Client: What surface of the target does this binder cover?

Consultant: A patch of strands, with neighbouring helices and loops, on a DUF2129 domain-containing protein from Fructilactobacillus florum. Every structure and every effect on binding here is a computer prediction, not a measurement.

Client: The target sequence is: MSEIPARTELIIGFLNQRSLRQLAKFGDMRYASLKMHYAIMYVNQADEQQQIEKIKQLRGIKSVAVAPTATLAADFAELNQQLSEDSQLS

The starting antibody Fv is: VH: EVQLVESGGGLVQPDGSLRLSCAVSGYSSDDPSFINWIRQTPGKGLEWVASVNVVGIKYYNPSVKGRITISRDGSKNTFYLQMNSLRAEDTAVYYCAKSKQNIRFNWFDVWGQGTLVTVSS VL: DIQLTQSPSSLSASVGDRVTITCRASKSVSYSGRNNLNWYQQKPGRAPKLLIYAASKLQSGVPSRFSGSGSGTHFTLTISSLQPEDFATYYCQQTLSRPYTFGQGTKVEIK

Folding the sequences together gives this model.
Amino acid sequence: MSEIPARTELIIGFLNQRSLRQLAKFGDMRYASLKMHYAIMYVNQADEQQQIEKIKQLRGIKSVAVAPTATLAADFAELNQQLSEDSQLS
Amino acid sequence: EVQLVESGGGLVQPDGSLRLSCAVSGYSSDDPSFINWIRQTPGKGLEWVASVNVVGIKYYNPSVKGRITISRDGSKNTFYLQMNSLRAEDTAVYYCAKSKQNIRFNWFDVWGQGTLVTVSS
Amino acid sequence: DIQLTQSPSSLSASVGDRVTITCRASKSVSYSGRNNLNWYQQKPGRAPKLLIYAASKLQSGVPSRFSGSGSGTHFTLTISSLQPEDFATYYCQQTLSRPYTFGQGTKVEIK
């Protein structure tokens, strides 16, 4: 049987520390920037859709995205720049 | 530059308690990374124990959950490992460690020198 | 939990030898082509020191004779020409999934 990768990497925008602490209960948090208001978290792929829906319903969560399938160039720098540019446009 | 210094190790009787400290210099209140405790025994090698970050998000190895509590002194860059109901298998050198943060990877590039905990029968 | 098994558990070698150590994971430690596997060196009485991160990336200050390769469940650490300061115990580590786990170690001894 072809195995789906065991983990899914989520990129999650949050408003404040309270929402960040609630978010942490839903998976394996890898990175949490209070300055840039996003977190990187792994969830089990078998529960991916269920966990995404639960996370989206948390108060103070602005966005949930599955990390792009890696190209060799995909990294945090590109995402961080995009988040900064979105903040400027608001 | 980040530096870590462990303390609080020693000899303790079975079922006893001990609190280890990790003093961290160069760790800011907005650092996105986790402080980790790793222990090492001759029989089991290296074992990740627990992690905590600046906002108090915590993770534990299931093997120690319920007996070991990680925490942070919010006014200082000091992190604690509270160890209760100690057993012979908890005898180890305990390290604290920190990574430089990469969003896609984790590794421990800064380690303390370790502190020895001995649980005697 | 993801178990890591290293081979060999120990070896004896001479200065100048090429040394290869393998690490096998019970489940893939790769995500989207990124390998969550690190290598550490540890000398007696000292904390582990990071050598290789992300399977193949050399940590700053680590000599170029160290290299890493592999993906999925099979990884190698190679020392191209062993030096006296390289006699130590080497550990692989996965960080894809908590609990983070380490291999049992490979002790490299002077012949």

Numbering is sequential along each chain, with HC for heavy and LC for light. In the model, does changing HC Phe34 to Trp and HC Ile103 to Leu tighten or loosen the complex?

Consultant: These sit in CDR-H1 and CDR-H3, with unknown contacts, because the starting design, our first template, has no reliable placement on the target. The predicted complex loosens. The variant cannot be placed either, so no contact explains why.

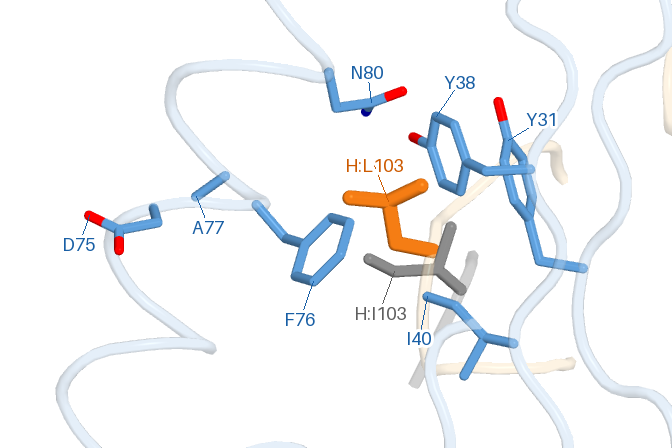
HC Ile103 to Leu near target Tyr31, Ile40 and Phe76, with the old side chain gray, the new one orange and target residues blue. In every panel, a dashed line is a polar contact in that particular model; the text follows the consensus of the predictions, so the two can differ.

Client: True or false: with LC Tyr31 to Arg, LC Ser97 to Ile and LC Tyr100 to Trp, in CDR-L1 and CDR-L3, the design no longer binds as well as the template.

Consultant: True, it is predicted to bind less well. The pose remains uncertain, and none of the changes can be singled out.

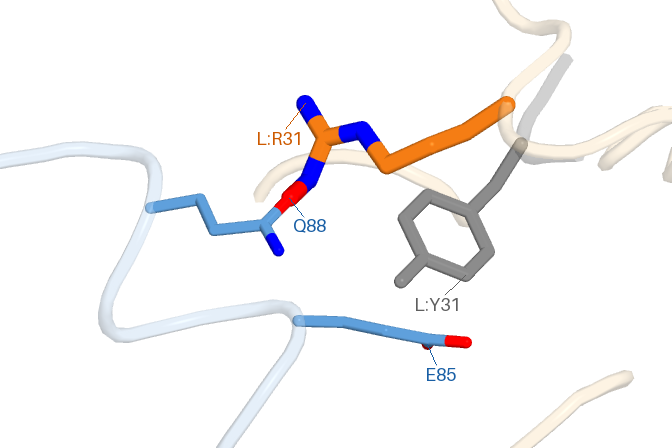
LC Tyr31 to Arg with target Glu85 and Gln88, the old binder overlaid on the new pose.

Client: How does LC Ser32 to Ala, in CDR-L1, compare with the template?

Consultant: Its predicted affinity is about the same. Removing the hydroxyl leaves the pose unsettled, and the template stays.

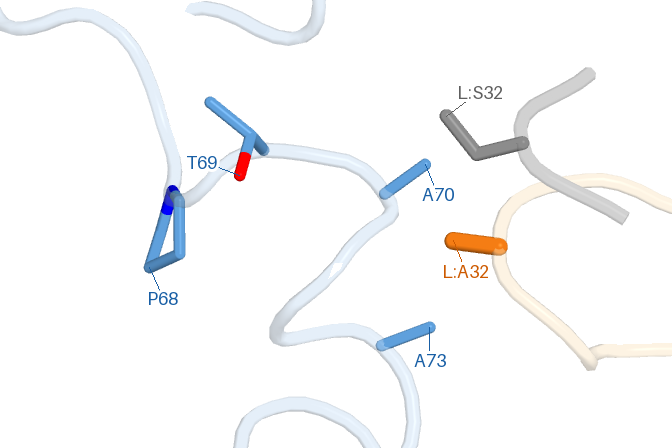
LC Ser32 to Ala with target Pro68, Thr69 and Ala70.

Client: Hypothetically, would HC Val55 to Ser, in CDR-H2, make binding worse or better?

Consultant: Worse, by prediction. A hydrophobic side chain becomes small and polar, but without a dependable pose I cannot tie the loss to a contact.

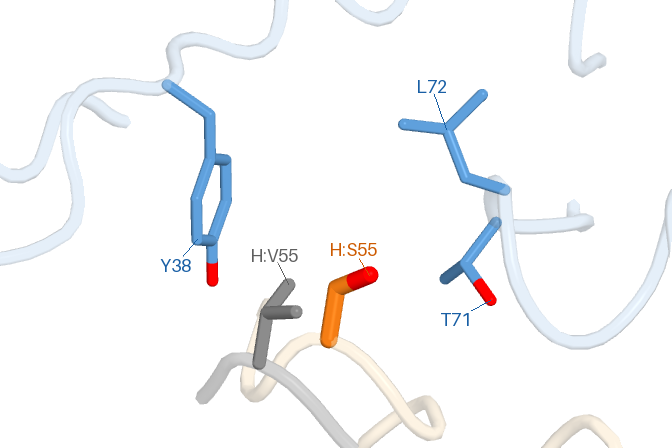
HC Val55 to Ser with target Tyr38, Thr71 and Leu72, the old binder overlaid on the new pose.

Client: Do HC Asn102 to Thr and HC Asn106 to Ile, in CDR-H3, plus LC Ser32 to Arg tighten or loosen the complex?

Consultant: They tighten the modelled complex, and this becomes the template. A credible pose appears, with HC Thr102 against target Gln81 and HC Ile106 against target Arg30. LC Arg32 forms a salt bridge with target Glu9 and hydrogen bonds to the target backbone at Ala67 and Pro68. Arginine's reach and charge plausibly help, as may isoleucine's nonpolar surface, but the credit belongs to the set.

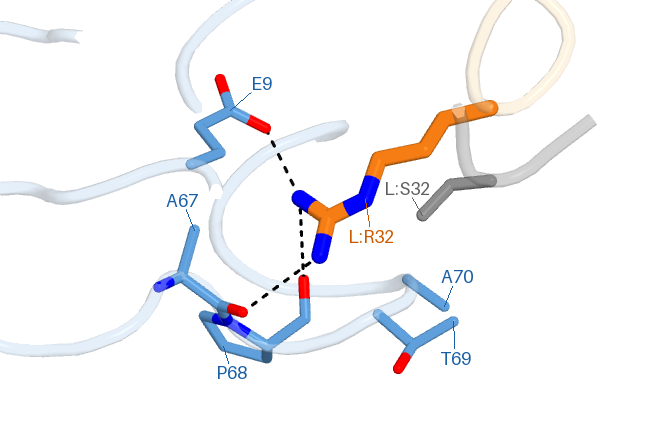
LC Ser32 to Arg with target Glu9, Ala67 and Pro68.

Client: True or false: LC Arg98 to Met weakens binding.

Consultant: This CDR-L3 arginine pairs with target Asp28 and hydrogen bonds to the backbone of target Met29. True, predicted binding weakens, and the pose becomes unreliable. Methionine is long but lacks the charge and hydrogen bond donors, which probably explains it.

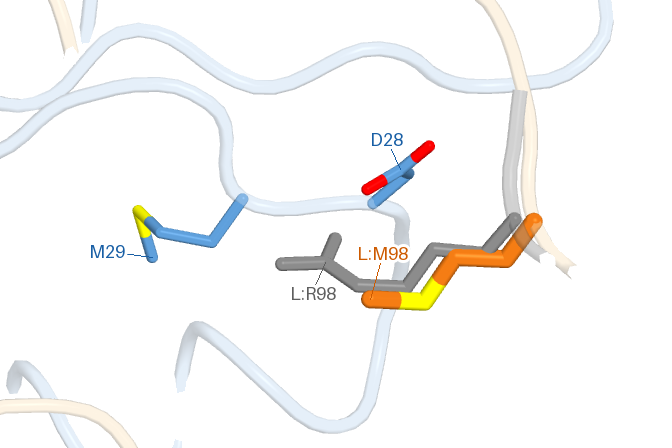
LC Arg98 to Met with target Asp28 and Met29, the variant overlaid on the earlier pose.

Client: How does a design with HC Thr102 to Asp, HC Ile103 to Leu and LC Arg32 to Ser compare?

Consultant: In the template, HC Ile103 nestles among target Tyr31, Ile40, Phe76 and Asn80, while the threonine meets target Gln81 and the arginine target Glu9. The design falls far short in predicted affinity and has no settled pose. Serine cannot replace the salt bridge, though the added negative charge or leucine's different branching could also hurt.

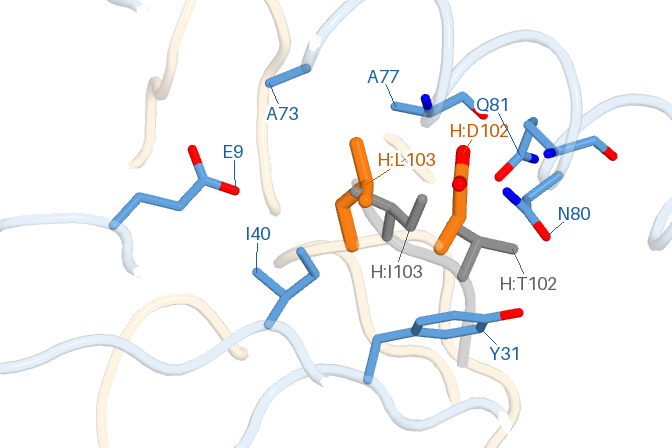
HC Ile103 to Leu and HC Thr102 to Asp with target Tyr31, Ile40 and Gln81, overlaid on the earlier pose.

Client: Would HC Arg104 to Asn, LC Tyr31 to Ile and LC Arg32 to Thr make binding worse or better?

Consultant: HC Arg104 rests on target Ala77. LC Tyr31, beside the salt-bridging LC Arg32, lies against target Arg7 and Tyr42 and hydrogen bonds to the Arg7 backbone. The prediction is worse. LC Ile31 keeps the packing without the bond, while HC Asn104 and LC Thr32 only graze the target. LC Leu96 gains contact with target Tyr42, but HC Pro32 leaves target Leu34. The lost polar bonds are a plausible cause.

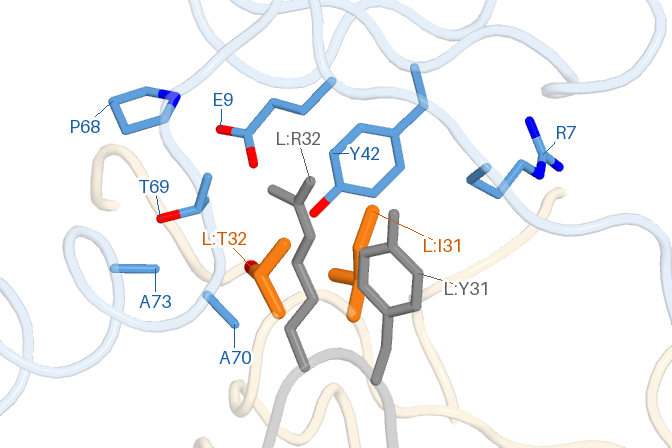
LC Tyr31 to Ile and LC Arg32 to Thr with target Arg7, Glu9 and Tyr42.

Client: Do HC Gly56 to Gln and LC Arg32 to Gln tighten or loosen the complex?

Consultant: The CDR-H2 glycine just brushes target Arg21, and the arginine holds target Glu9 and nearby backbone. The computed complex loosens. HC Gln56 is as marginal as the glycine, and LC Gln32 merely leans on target Thr69. That suggests LC position 32 needs charge as well as length, although the change is not isolated.

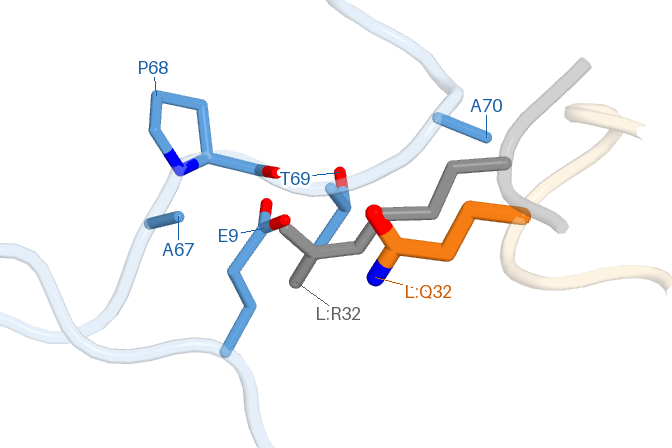
LC Arg32 to Gln with target Glu9, Pro68 and Thr69.

Client: True or false: HC Ile103 to Pro leaves the design binding less well.

Consultant: This is the isoleucine among target Tyr31, Ile40, Phe76 and Asn80. False; it is predicted to bind better, and it becomes the template. Proline sits against target Tyr31 and Ala77. More contact is not the explanation, so perhaps its ring holds CDR-H3 in a suitable shape.

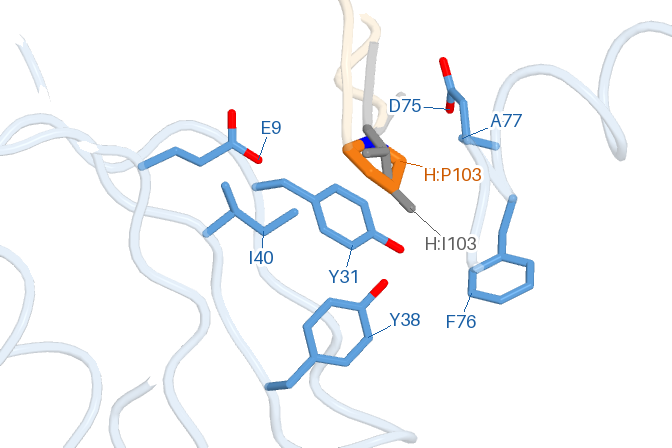
HC Ile103 to Pro with target Tyr31, Ile40 and Ala77.

Client: How does HC Pro103 to Leu with LC Tyr31 to Phe compare?

Consultant: The proline touches target Tyr31 and Ala77. The LC tyrosine contacts target Arg7, Glu9 and Tyr42, hydrogen bonding to the backbone of the first two. Predicted affinity falls far below the template's.

HC Leu103 only skims its surroundings, and LC Phe31 stays on target Arg7 and Tyr42 without the bonds. LC Arg32 regains its salt bridge to target Glu9, absent in this template, but HC Val55 loses target Leu20, and HC Tyr59 and LC Arg98 lose contacts with target Met29. A bulkier, less constrained CDR-H3 may shift the binder.

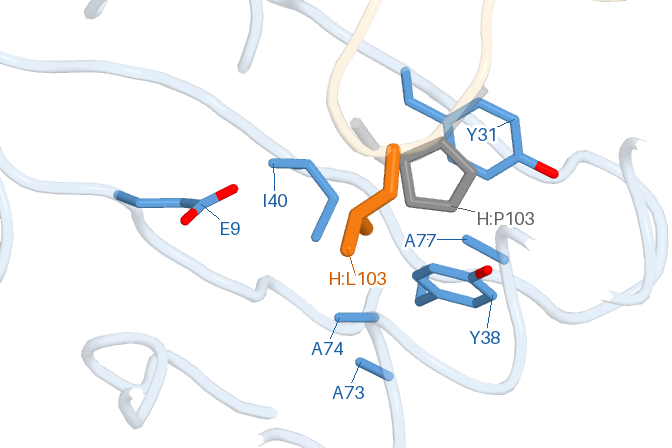
HC Pro103 to Leu with target Tyr31, Tyr38, Ile40 and Ala77.

Client: Would LC Arg98 to Leu make binding worse or better?

Consultant: The arginine still engages target Asp28 and the Met29 backbone. Far worse, in the prediction, with no trustworthy pose left. Like the methionine result, this implies that hydrophobic bulk cannot stand in for those polar bonds.

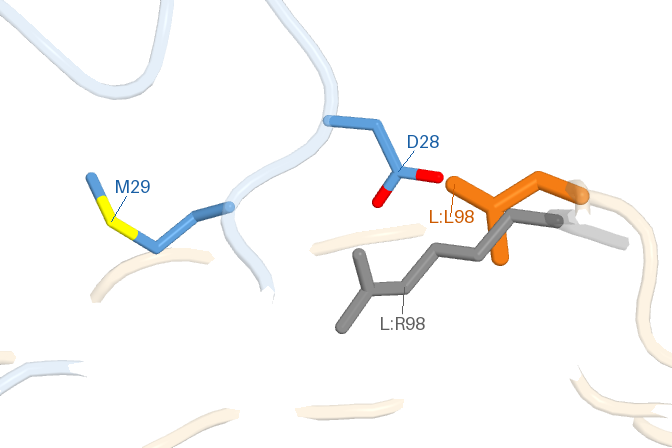
LC Arg98 to Leu with target Asp28 and Met29, the variant overlaid on the earlier pose.

Client: Do HC Phe105 to Tyr and LC Tyr31 to Phe tighten or loosen the complex?

Consultant: HC Phe105 hardly reaches target Glu78, and LC Tyr31 has its packing and its backbone bonds to target Arg7 and Glu9. The modelled complex tightens, giving a new template. HC Tyr105 makes no lasting target contact, and LC Phe31 remains against target Arg7 and Tyr42. LC Arg32 trades its bond to target Ala67 for packing and a salt bridge with Glu9, while HC Tyr59 loses packing on target Met29.

Both designs with LC Phe31 gain that bridge, so dropping the hydroxyl may favor it, though either change could supply the benefit. This also points to HC Leu103 as the likelier problem in the earlier pairing.

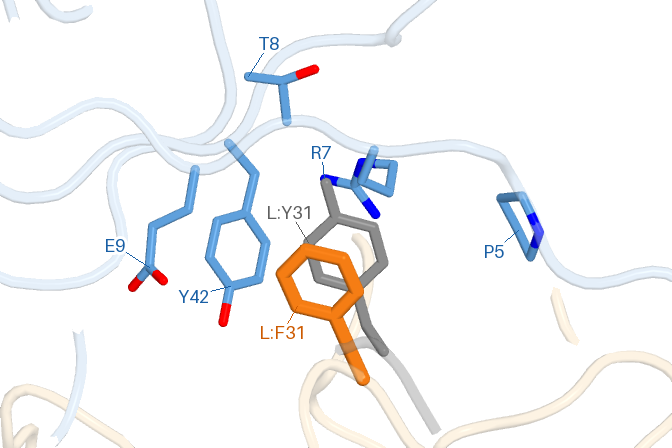
LC Tyr31 to Phe with target Arg7, Glu9 and Tyr42.

Client: True or false: HC Pro32 to Lys, HC Tyr59 to Met and HC Pro103 to Thr weaken binding.

Consultant: HC Pro32, in CDR-H1, covers target Ala32 and Leu34. HC Tyr59 hydrogen bonds to the target Met29 backbone, and HC Pro103 now meets target Tyr31 and Ile40. True, and the predicted loss is large.

HC Lys32 moves to target Tyr31, HC Met59 has no stable partner, and HC Val55 leaves target Leu20, although HC Asp31 picks up target Ser33 and Leu34. HC Thr103 keeps proline's neighbours. Lost loop rigidity and the missing tyrosine bond may both contribute.

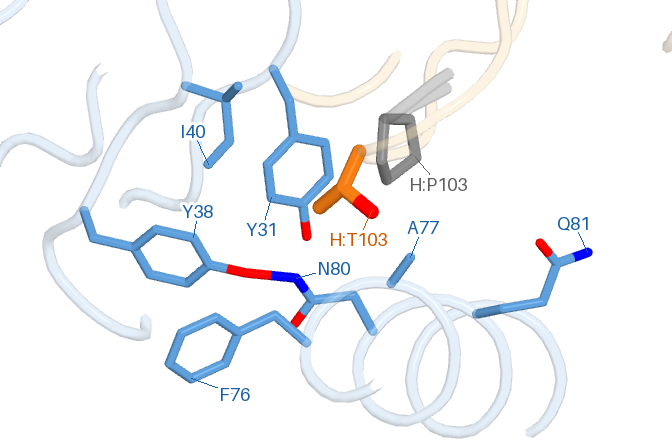
HC Pro103 to Thr with target Tyr31 and Ile40.

Client: How does a design with HC Tyr105 to Gly, LC Asn36 to Phe and LC Thr95 to Asp compare?

Consultant: The tyrosine has no regular target partner, while LC Asn36 and the LC Thr95 backbone hydrogen bond to target Arg30. It falls short in computed affinity. LC Asp95 keeps the backbone bond and adds a salt bridge to target Arg30, but LC Phe36 only grazes that residue, and HC Val55 loses target Leu20. Losing asparagine's bond, or loosening CDR-H3 with glycine, may outweigh the new charge pair.

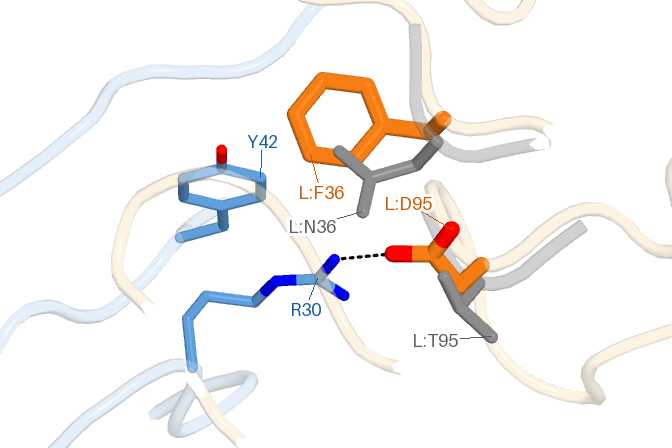
LC Thr95 to Asp and LC Asn36 to Phe with target Arg30 and Tyr42.

Client: Which design is best overall?

Consultant: The one carrying HC Asn102 to Thr, Ile103 to Pro, Phe105 to Tyr and Asn106 to Ile, with LC Tyr31 to Phe and Ser32 to Arg. It is predicted to bind far better than the start, with moderate confidence in its interface.

Its sequence is: VH: EVQLVESGGGLVQPDGSLRLSCAVSGYSSDDPSFINWIRQTPGKGLEWVASVNVVGIKYYNPSVKGRITISRDGSKNTFYLQMNSLRAEDTAVYYCAKSKQTPRYIWFDVWGQGTLVTVSS VL: DIQLTQSPSSLSASVGDRVTITCRASKSVSFRGRNNLNWYQQKPGRAPKLLIYAASKLQSGVPSRFSGSGSGTHFTLTISSLQPEDFATYYCQQTLSRPYTFGQGTKVEIK

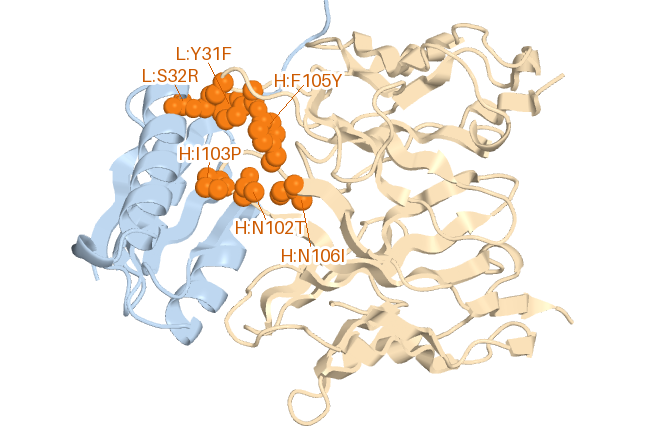
The final complex, with the target pale blue, the binder pale orange and side chains that differ from the start as orange spheres.

Client: What does this target want from a binder?

Consultant: The predictions favor arginines at LC 32 and LC 98, facing target Glu9 and Asp28, with LC Arg34 also pairing with Glu9. They favor a compact, rigid proline at HC 103 against target Tyr31 and Ile40, and an aromatic ring at LC 31 on target Arg7 and Tyr42, where the hydroxyl seems dispensable.

Target Arg30 is held by packing from HC Ile106 and hydrogen bonds from HC Gln101, LC Asn36 and the CDR-L3 backbone. Nonpolar HC Pro32, Val55 and Ile57 cover the patch around target Leu20, Ala24 and Leu34, and HC Tyr59 bonds to the target Met29 backbone.

The predictions argue against neutral replacements for LC Arg98. Less directly, because the changes come in groups, they also disfavor losing LC Arg32, putting leucine at HC 103, or giving up an existing hydrogen bond to target Arg30 while adding a salt bridge.